# Reading a Binder Interface on an Arenimonas AHSA1-Type Domain

The target is the activator of Hsp90 ATPase homologue 1/2-like C-terminal domain-containing protein from Arenimonas. The binder is a 77-residue minibinder built from helices. The structures here are models, and every effect on binding is computed from them; none has been tested by experiment.

Target sequence: MSATAAPPAREGQDELIIVRDFRAPRALVFRAWTDASMLPRWFCPEGCDLPFQRFDPRVGGSYRVCLRGRESGTEWWMQGEFLAIEPNERIVFTHVWDDVARRPDQDSVVTVTFSDTQGGTRMHFHQQRFASEFERDDHRGGWNSCFNRLEALVRH

Starting binder sequence: MRRFRRLRRVLAELLRELLRRATDPREREFFERKLEAAERAGSIEELRRVFRRVSWFALVNGVPPDELFYALAREFR

Predicted complex (target, then binder):
Amino acid sequence: MSATAAPPAREGQDELIIVRDFRAPRALVFRAWTDASMLPRWFCPEGCDLPFQRFDPRVGGSYRVCLRGRESGTEWWMQGEFLAIEPNERIVFTHVWDDVARRPDQDSVVTVTFSDTQGGTRMHFHQQRFASEFERDDHRGGWNSCFNRLEALVRH
Amino acid sequence: MRRFRRLRRVLAELLRELLRRATDPREREFFERKLEAAERAGSIEELRRVFRRVSWFALVNGVPPDELFYALAREFR
């Protein structure tokens, strides 16, 4: 009986899985996640910019970013802590928006892994500990928009 | 007239307009839930939270903003 891959969009109610293939070396795709100078070019959905970042990508380091809608000026602030950074292989960080009620265990957890493919890199994105299926689905659109920008960024 | 009640009324008006224009059942369900949340809100902070969620949803799903949306965006900065 062969192992089956986890369904990309059908997850547990509190988790999100996105798998993307990039035509780029694994080190470059990984660097996009850990290089502060690259974040403003992809770490916001289309229609947003990233006017503020504090970014310390090391285990125990933290990050805080502002996403701003270019037309509306609406701001969304998020933050978290890096739990693991394994060069070119895996990044784990916590994720919470400023407007979410703060309970000690309510931050979602993101795990990103990178592997080689014949044509480049496969990125497996997993975010868990959402409060609801609705919150999970709300994040899917935003992350996919970011990853479209990441794809464009690393191809050039 | 107090600012809270004005903002609640304007936010509800925005959501009713978004509902009237929406054809996708998922969009309609989202806006219906947010309209209920706006109507039940007891503070400007709760209204701001609802508006931020609506703003995010509209952005990532390509729902175009209008004048009412921009007016609320300025109020909730």

The target's site has three parts. Strand residues Cys48, Leu67, Thr74, Trp76 and Trp97 form a largely hydrophobic center, with Pro45 at its edge. Loops carry Glu71, Ser72 and Asp99. A helix running from Glu133 to Gly142 supplies Phe134, several acids and two glycines.

The starting binder meets the center with helix 3, where Trp56 packs on Pro45, Leu67, Trp76 and Trp97, and Leu59 on Gly47, Cys48 and Trp76. Its Tyr70 and Arg77 reach the loop at Glu71 and Ser72. Each round below edits the template, meaning the best design so far.

## Helix 3 over the central strands

What happens if helix 3 takes on two acids, Arg52→Glu / Ser55→Asp? The predicted effect is neutral, and the template stays as it is. In the template, Arg52 hydrogen-bonds to target Trp76 through its backbone, and Glu52 keeps that bond. Asp55 adds hydrogen bonds to Ser72 and Thr74, but Arg49 loses its packing on Asp99 and Leu59 its packing on Trp76. The new contacts probably offset the lost ones.

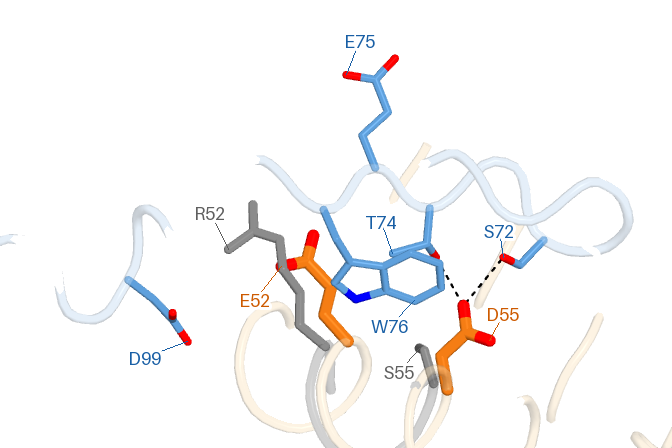
Arg52→Glu / Ser55→Asp in close-up, with old side chains gray, new ones orange and target residues including Ser72, Thr74 and Trp76 blue. Dashes in these pictures mark polar contacts in a single prediction; the text goes by what most predictions agree on, which may be fewer bonds.

Can a smaller hydrophobic side chain stand in for the central tryptophan, in Trp56→Leu? This edit brings a predicted loss and is not kept. Trp56 touches Pro45, Leu67, Trp76 and Trp97 at once. With Leu56 the model no longer settles on a clear binding pose, so there are no reliable new contacts to compare. Leucine is likely too small, and lacks the aromatic ring, to fill the same space.

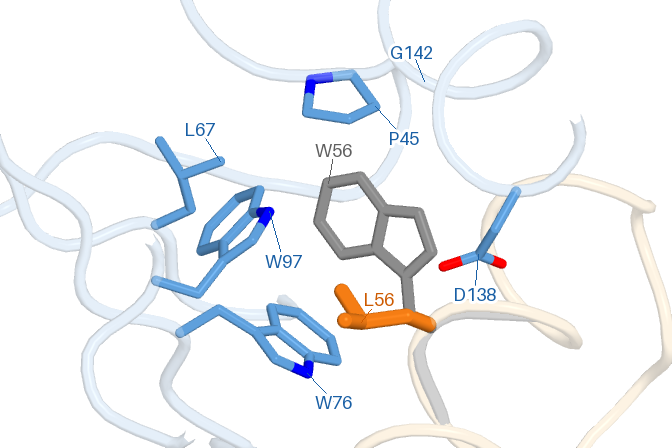
Trp56→Leu, with the variant laid onto the earlier design's pose, near target Pro45, Leu67, Trp76 and Trp97.

Does it matter which positive side chain sits at position 52, as in Arg52→Lys? The complex is predicted to be about as stable as before, and the template keeps Arg52. The backbone bond to Trp76 remains, while the lysine side chain hydrogen-bonds to the backbone of Glu75 and packs on Thr74. These additions bring no predicted benefit, and the contacts don't show why.

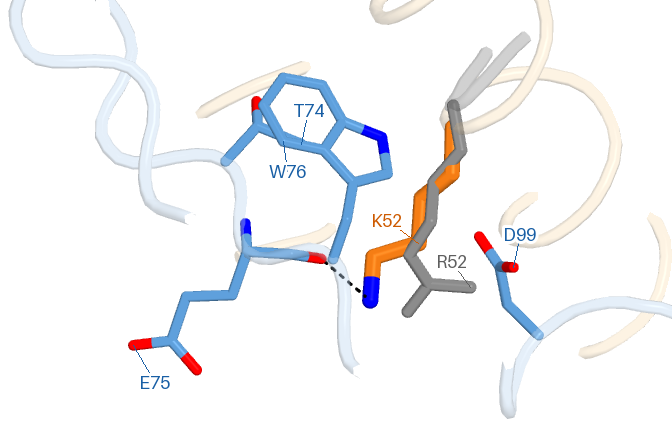
Arg52→Lys beside target Thr74, Glu75, Trp76 and Asp99.

How does the binder respond to a pair of edits at the center and the chain's end, Trp56→Leu / Arg77→Gln? The pair is predicted to destabilize the complex, and neither edit is carried forward. The binder moves to a different pose, where Leu56 packs on Val109 and Gln77 has no lasting contact with the target. Arg77 had bonded to the backbone of Ser72. Trp56→Leu is also unfavorable alone, but this round cannot say what Arg77→Gln adds.

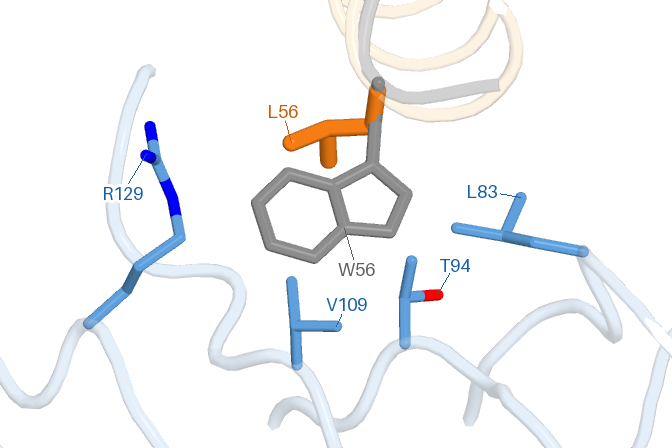
Trp56→Leu in its new pose, with the old binder laid onto it, near target Leu83, Thr94, Val109 and Arg129.

What if helix 3 becomes greasier at one position and more flexible at another, with Ser55→Leu / Leu59→Met? No real change is predicted, so the template stands. Leu55 packs on Thr74 and Trp76, which Ser55 only grazes, and Met59 keeps Leu59's contacts with Gly47, Cys48 and Trp76. Arg49 and Phe69, however, lose their packing on Asp99 and Ser72. The added hydrophobic contact may simply be balanced by those losses.

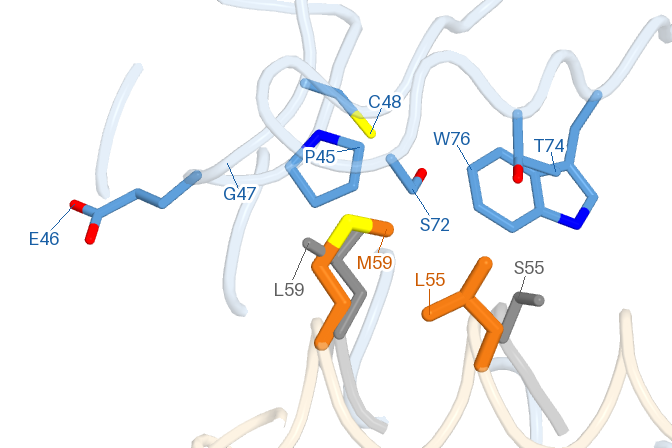
Ser55→Leu / Leu59→Met beside target Gly47, Cys48, Thr74 and Trp76.

How much side chain does this face need, judging by Phe51→Met / Leu59→Ala? A large predicted loss follows, and both edits are dropped. Phe51 makes only slight contact with Thr74, whereas Leu59 packs on Gly47, Cys48 and Trp76. The variant has no dependable pose. Shrinking Leu59 to alanine probably removes useful hydrophobic surface, though the two edits are not separated.

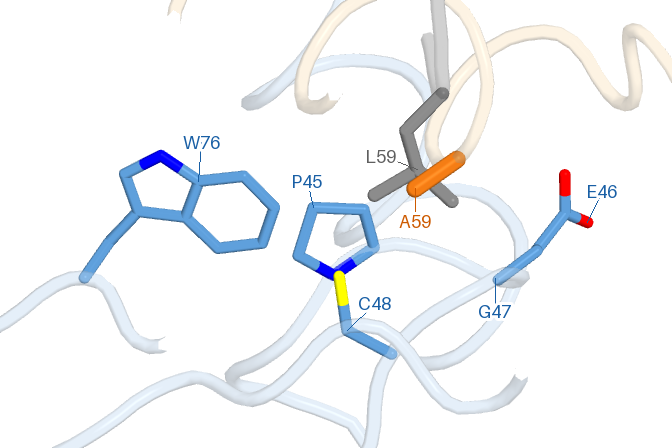
Leu59→Ala near target Pro45, Gly47, Cys48 and Trp76.

Would a long, flexible side chain do the tryptophan's job, in Trp56→Met? It is predicted to destabilize the complex severely, so Trp56 remains in the template. Again no clear pose emerges, and Trp56's four packing partners cannot be matched to new ones. As with leucine, methionine probably cannot replace the broad aromatic surface.

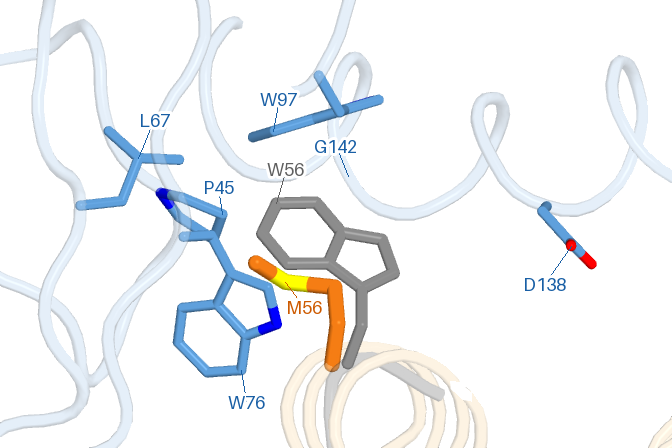
Trp56→Met near target Pro45, Leu67, Trp76 and Trp97.

## The edges of the contact

Does the positive charge at position 33 on helix 2 count for much, if the edit is Arg33→Gln? Predicted binding hardly moves, and Arg33 stays. Both side chains only brush target Phe134. With so little contact before or after, the charge probably contributes little here.

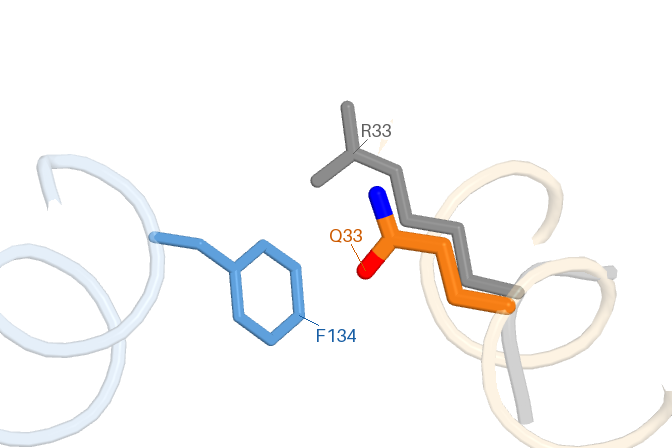
Arg33→Gln beside target Phe134.

What does a smaller, more polar ring do at position 51, in Phe51→His? The predicted outcome is a tie, and the template is unchanged. His51 touches Thr74 as lightly as Phe51 does, although Phe69 loses its packing on Ser72. Position 51 seems too peripheral for this swap to matter much.

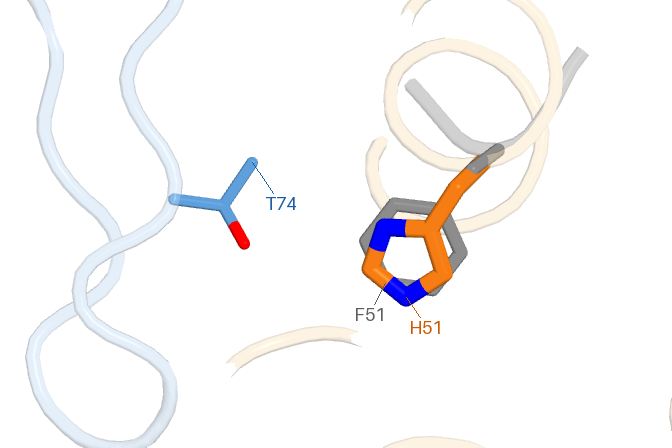
Phe51→His beside target Thr74.

Is the small hydroxyl at position 55 useful, or can it go, as in Ser55→Ala? Here there is a predicted gain, and Ala55 joins the template. Serine and alanine both make only slight contact with Thr74 and Trp76, so the contacts do not explain the improvement. One possibility is that the hydroxyl, with no recorded bonding partner, was doing no useful work.

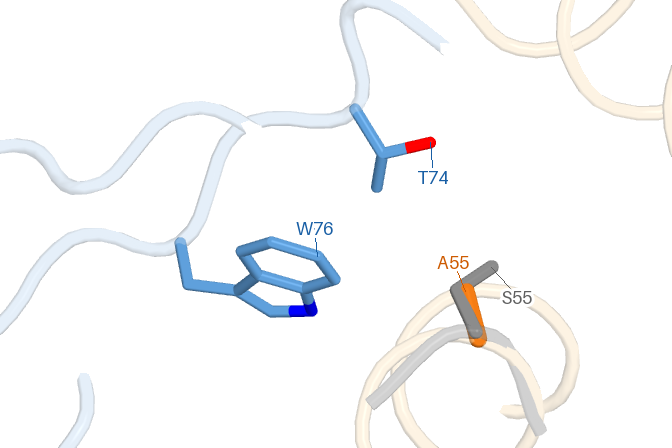
Ser55→Ala beside target Thr74 and Trp76.

## The Ser72 loop and its neighbors

Can the aromatic pair on helix 4 become more polar, with Phe69→Asn / Tyr70→His? The round ends in a predicted loss, and the template keeps both aromatics. Asn69 has no steady contact, where Phe69 packs on Ser72. His70 still packs on Ser72 and now bonds to the backbone of Glu71, and Arg52, Leu59 and Ala73 pick up contacts. Losing Phe69's hydrophobic packing may outweigh these, but the pair cannot be split.

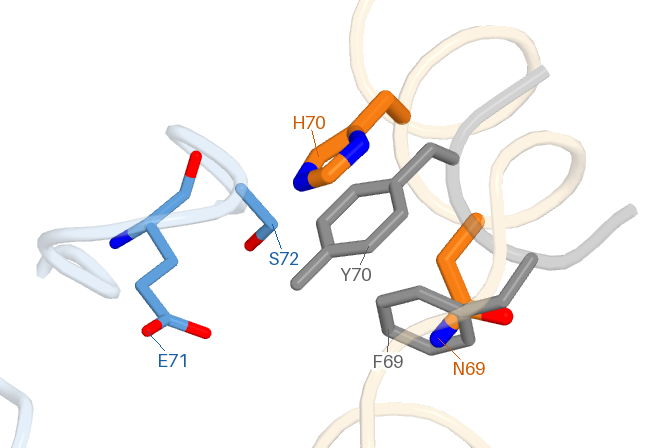
Phe69→Asn / Tyr70→His beside target Glu71 and Ser72.

What if the terminal arginine turns aromatic while the center gets smaller, in Trp56→Leu / Arg77→Phe? The pair is predicted to destabilize the complex strongly, and it is set aside. Arg77 bonds to the backbone of Ser72 and packs on Gly73; Trp56 holds its usual central contacts. The variant gives no trustworthy pose. Loss of the tryptophan's bulk is a likely contributor, while the role of Phe77 stays unknown.

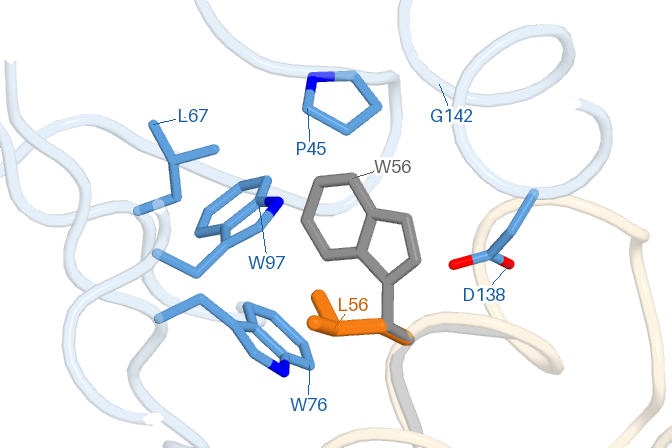
Trp56→Leu, with the variant laid onto the earlier design's pose, near target Pro45, Leu67, Trp76 and Trp97.

Does a larger ring with a hydroxyl improve position 59, in Leu59→Tyr? A large predicted loss results, and Leu59 stays. On paper Tyr59 looks busy: it packs on Cys48, Gly69 and Trp76 and hydrogen-bonds to Ser72. Yet Arg52 loses its salt bridge with Asp99. Tyrosine's extra size may disturb the surrounding fit, though the contacts alone do not account for so large a drop.

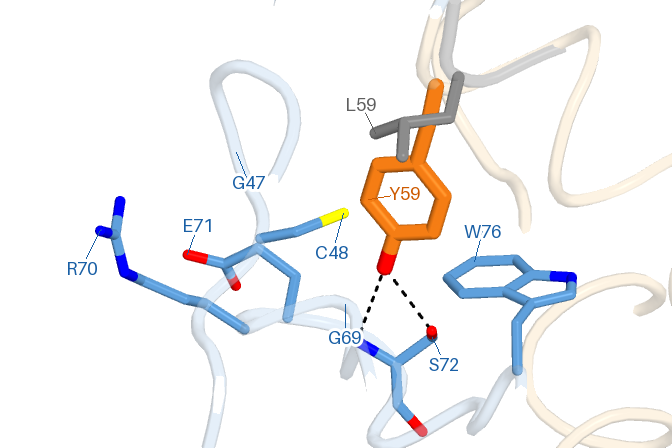
Leu59→Tyr beside target Cys48, Gly69, Ser72 and Trp76.

## Helix 2, Asp99 and the target's acidic helix

What happens when charge is rearranged across two helices, with Glu29→Arg / Arg52→Gln? The pair is predicted to stabilize the complex, and both edits enter the template. Arg29 packs on Phe134 as Glu29 did. Gln52 keeps the backbone bond to Trp76 and adds a side-chain bond to the backbone of Glu75. It gives up Arg52's salt bridge with Asp99, but the binder's Arg53 now forms one. Replacing an acid with a base near the target's acidic helix may help, though the edits' shares are unknown.

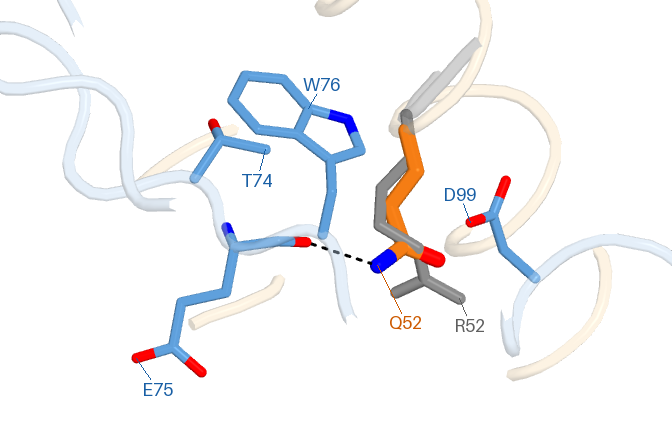
Arg52→Gln beside target Thr74, Glu75, Trp76 and Asp99.

Can two modest swaps alter the contact with the target's helix, in Arg33→His / Val60→Thr? Together they give a predicted gain, and the template takes both. His33 packs on Phe134, where Arg33 had no steady contact. Thr60 packs on Pro45, Gly141 and Gly142, while Val60 reached only Gly142. Arg26 and Phe30 also gain packing on Asp137 and Asp138, although Arg26 sits near the like charge of Arg140. The broader packing probably helps, but neither edit can be credited alone.

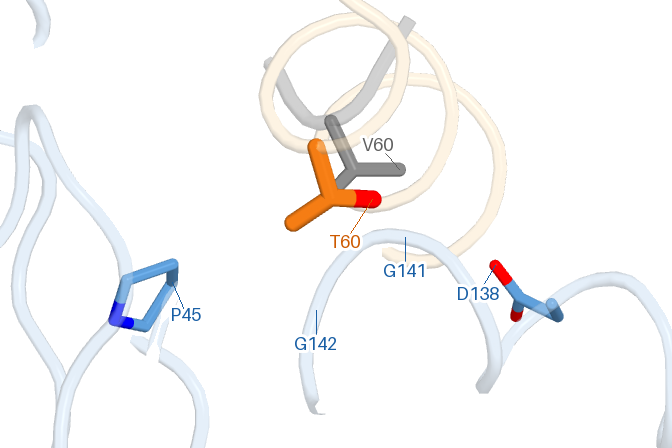
Val60→Thr beside target Pro45, Asp138, Gly141 and Gly142.

Is a bigger aromatic better at position 30, in Phe30→Trp? The prediction calls it even, and Phe30 is retained. Trp30 keeps the packing on Asp138, adds packing on Phe134 and hydrogen-bonds to that residue's backbone. Why these extra contacts bring no predicted gain is not clear from the model.

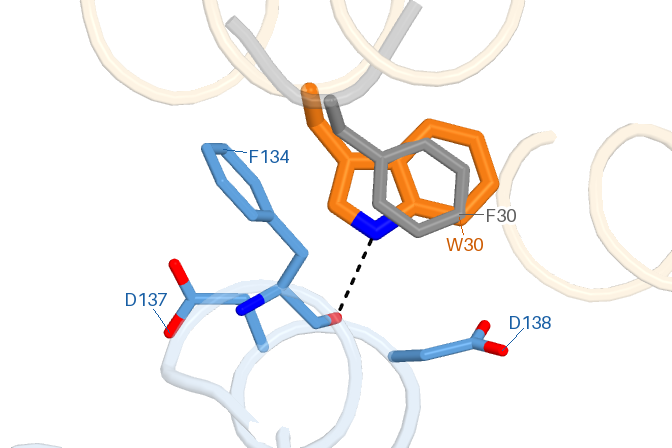
Phe30→Trp beside target Phe134, Asp137 and Asp138.

What follows from changing two arginines differently, one keeping its charge and one reversing it, in Arg29→Lys / Arg53→Glu? Predicted stability falls sharply, and the template keeps both arginines. Lys29 preserves the salt bridge with Glu133 and the packing on Phe134. Arg53, by contrast, packs on Trp97 and forms salt bridges with Asp99 and Asp138, while Glu53 only grazes Asp138. Repulsion between negative charges is a plausible cause, though the edits were not tried apart.

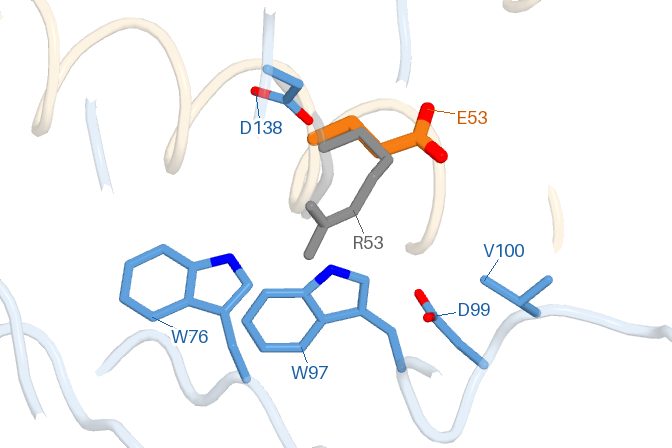
Arg53→Glu beside target Trp97, Asp99 and Asp138.

## What this target wants from a binder

The best design is the template carrying Ser55→Ala, Glu29→Arg / Arg52→Gln and Arg33→His / Val60→Thr. Compared with the starting binder, it shows a large predicted gain.

Final binder sequence: MRRFRRLRRVLAELLRELLRRATDPRERRFFEHKLEAAERAGSIEELRRVFQRVAWFALTNGVPPDELFYALAREFR

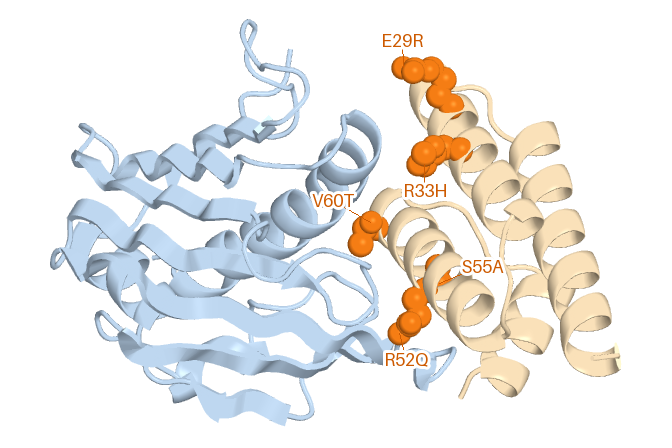
The whole final complex, with the target pale blue, the binder pale orange and the side chains that differ from the start shown as orange spheres.

The predictions favor a tryptophan at position 56, over Pro45, Leu67, Trp76 and Trp97; leucine and methionine both fail there. Next to it, position 59 suits a mid-sized hydrophobic side chain. Leucine works and methionine is tolerated alongside Ser55→Leu, but tyrosine is costly, and alanine appears only in a losing pair.

Position 55 does best with small alanine. Position 52 is forgiving, since its backbone bond to Trp76 survives every edit tried, and glutamine there is part of a winning pair. Near Asp99 and Asp138, position 53 favors arginine, and an acid is best avoided, with the caution that Glu53 was tried only in a pair.

Along the target's acidic helix, the predictions favor arginine at 29, histidine at 33 and threonine at 60, each supported only as part of a pair. Position 30 accepts phenylalanine or tryptophan. At the Ser72 loop, keeping Phe69 and Tyr70 together is the safer choice. Arg77 bonds there too, but its own value remains open because it changed only alongside Trp56.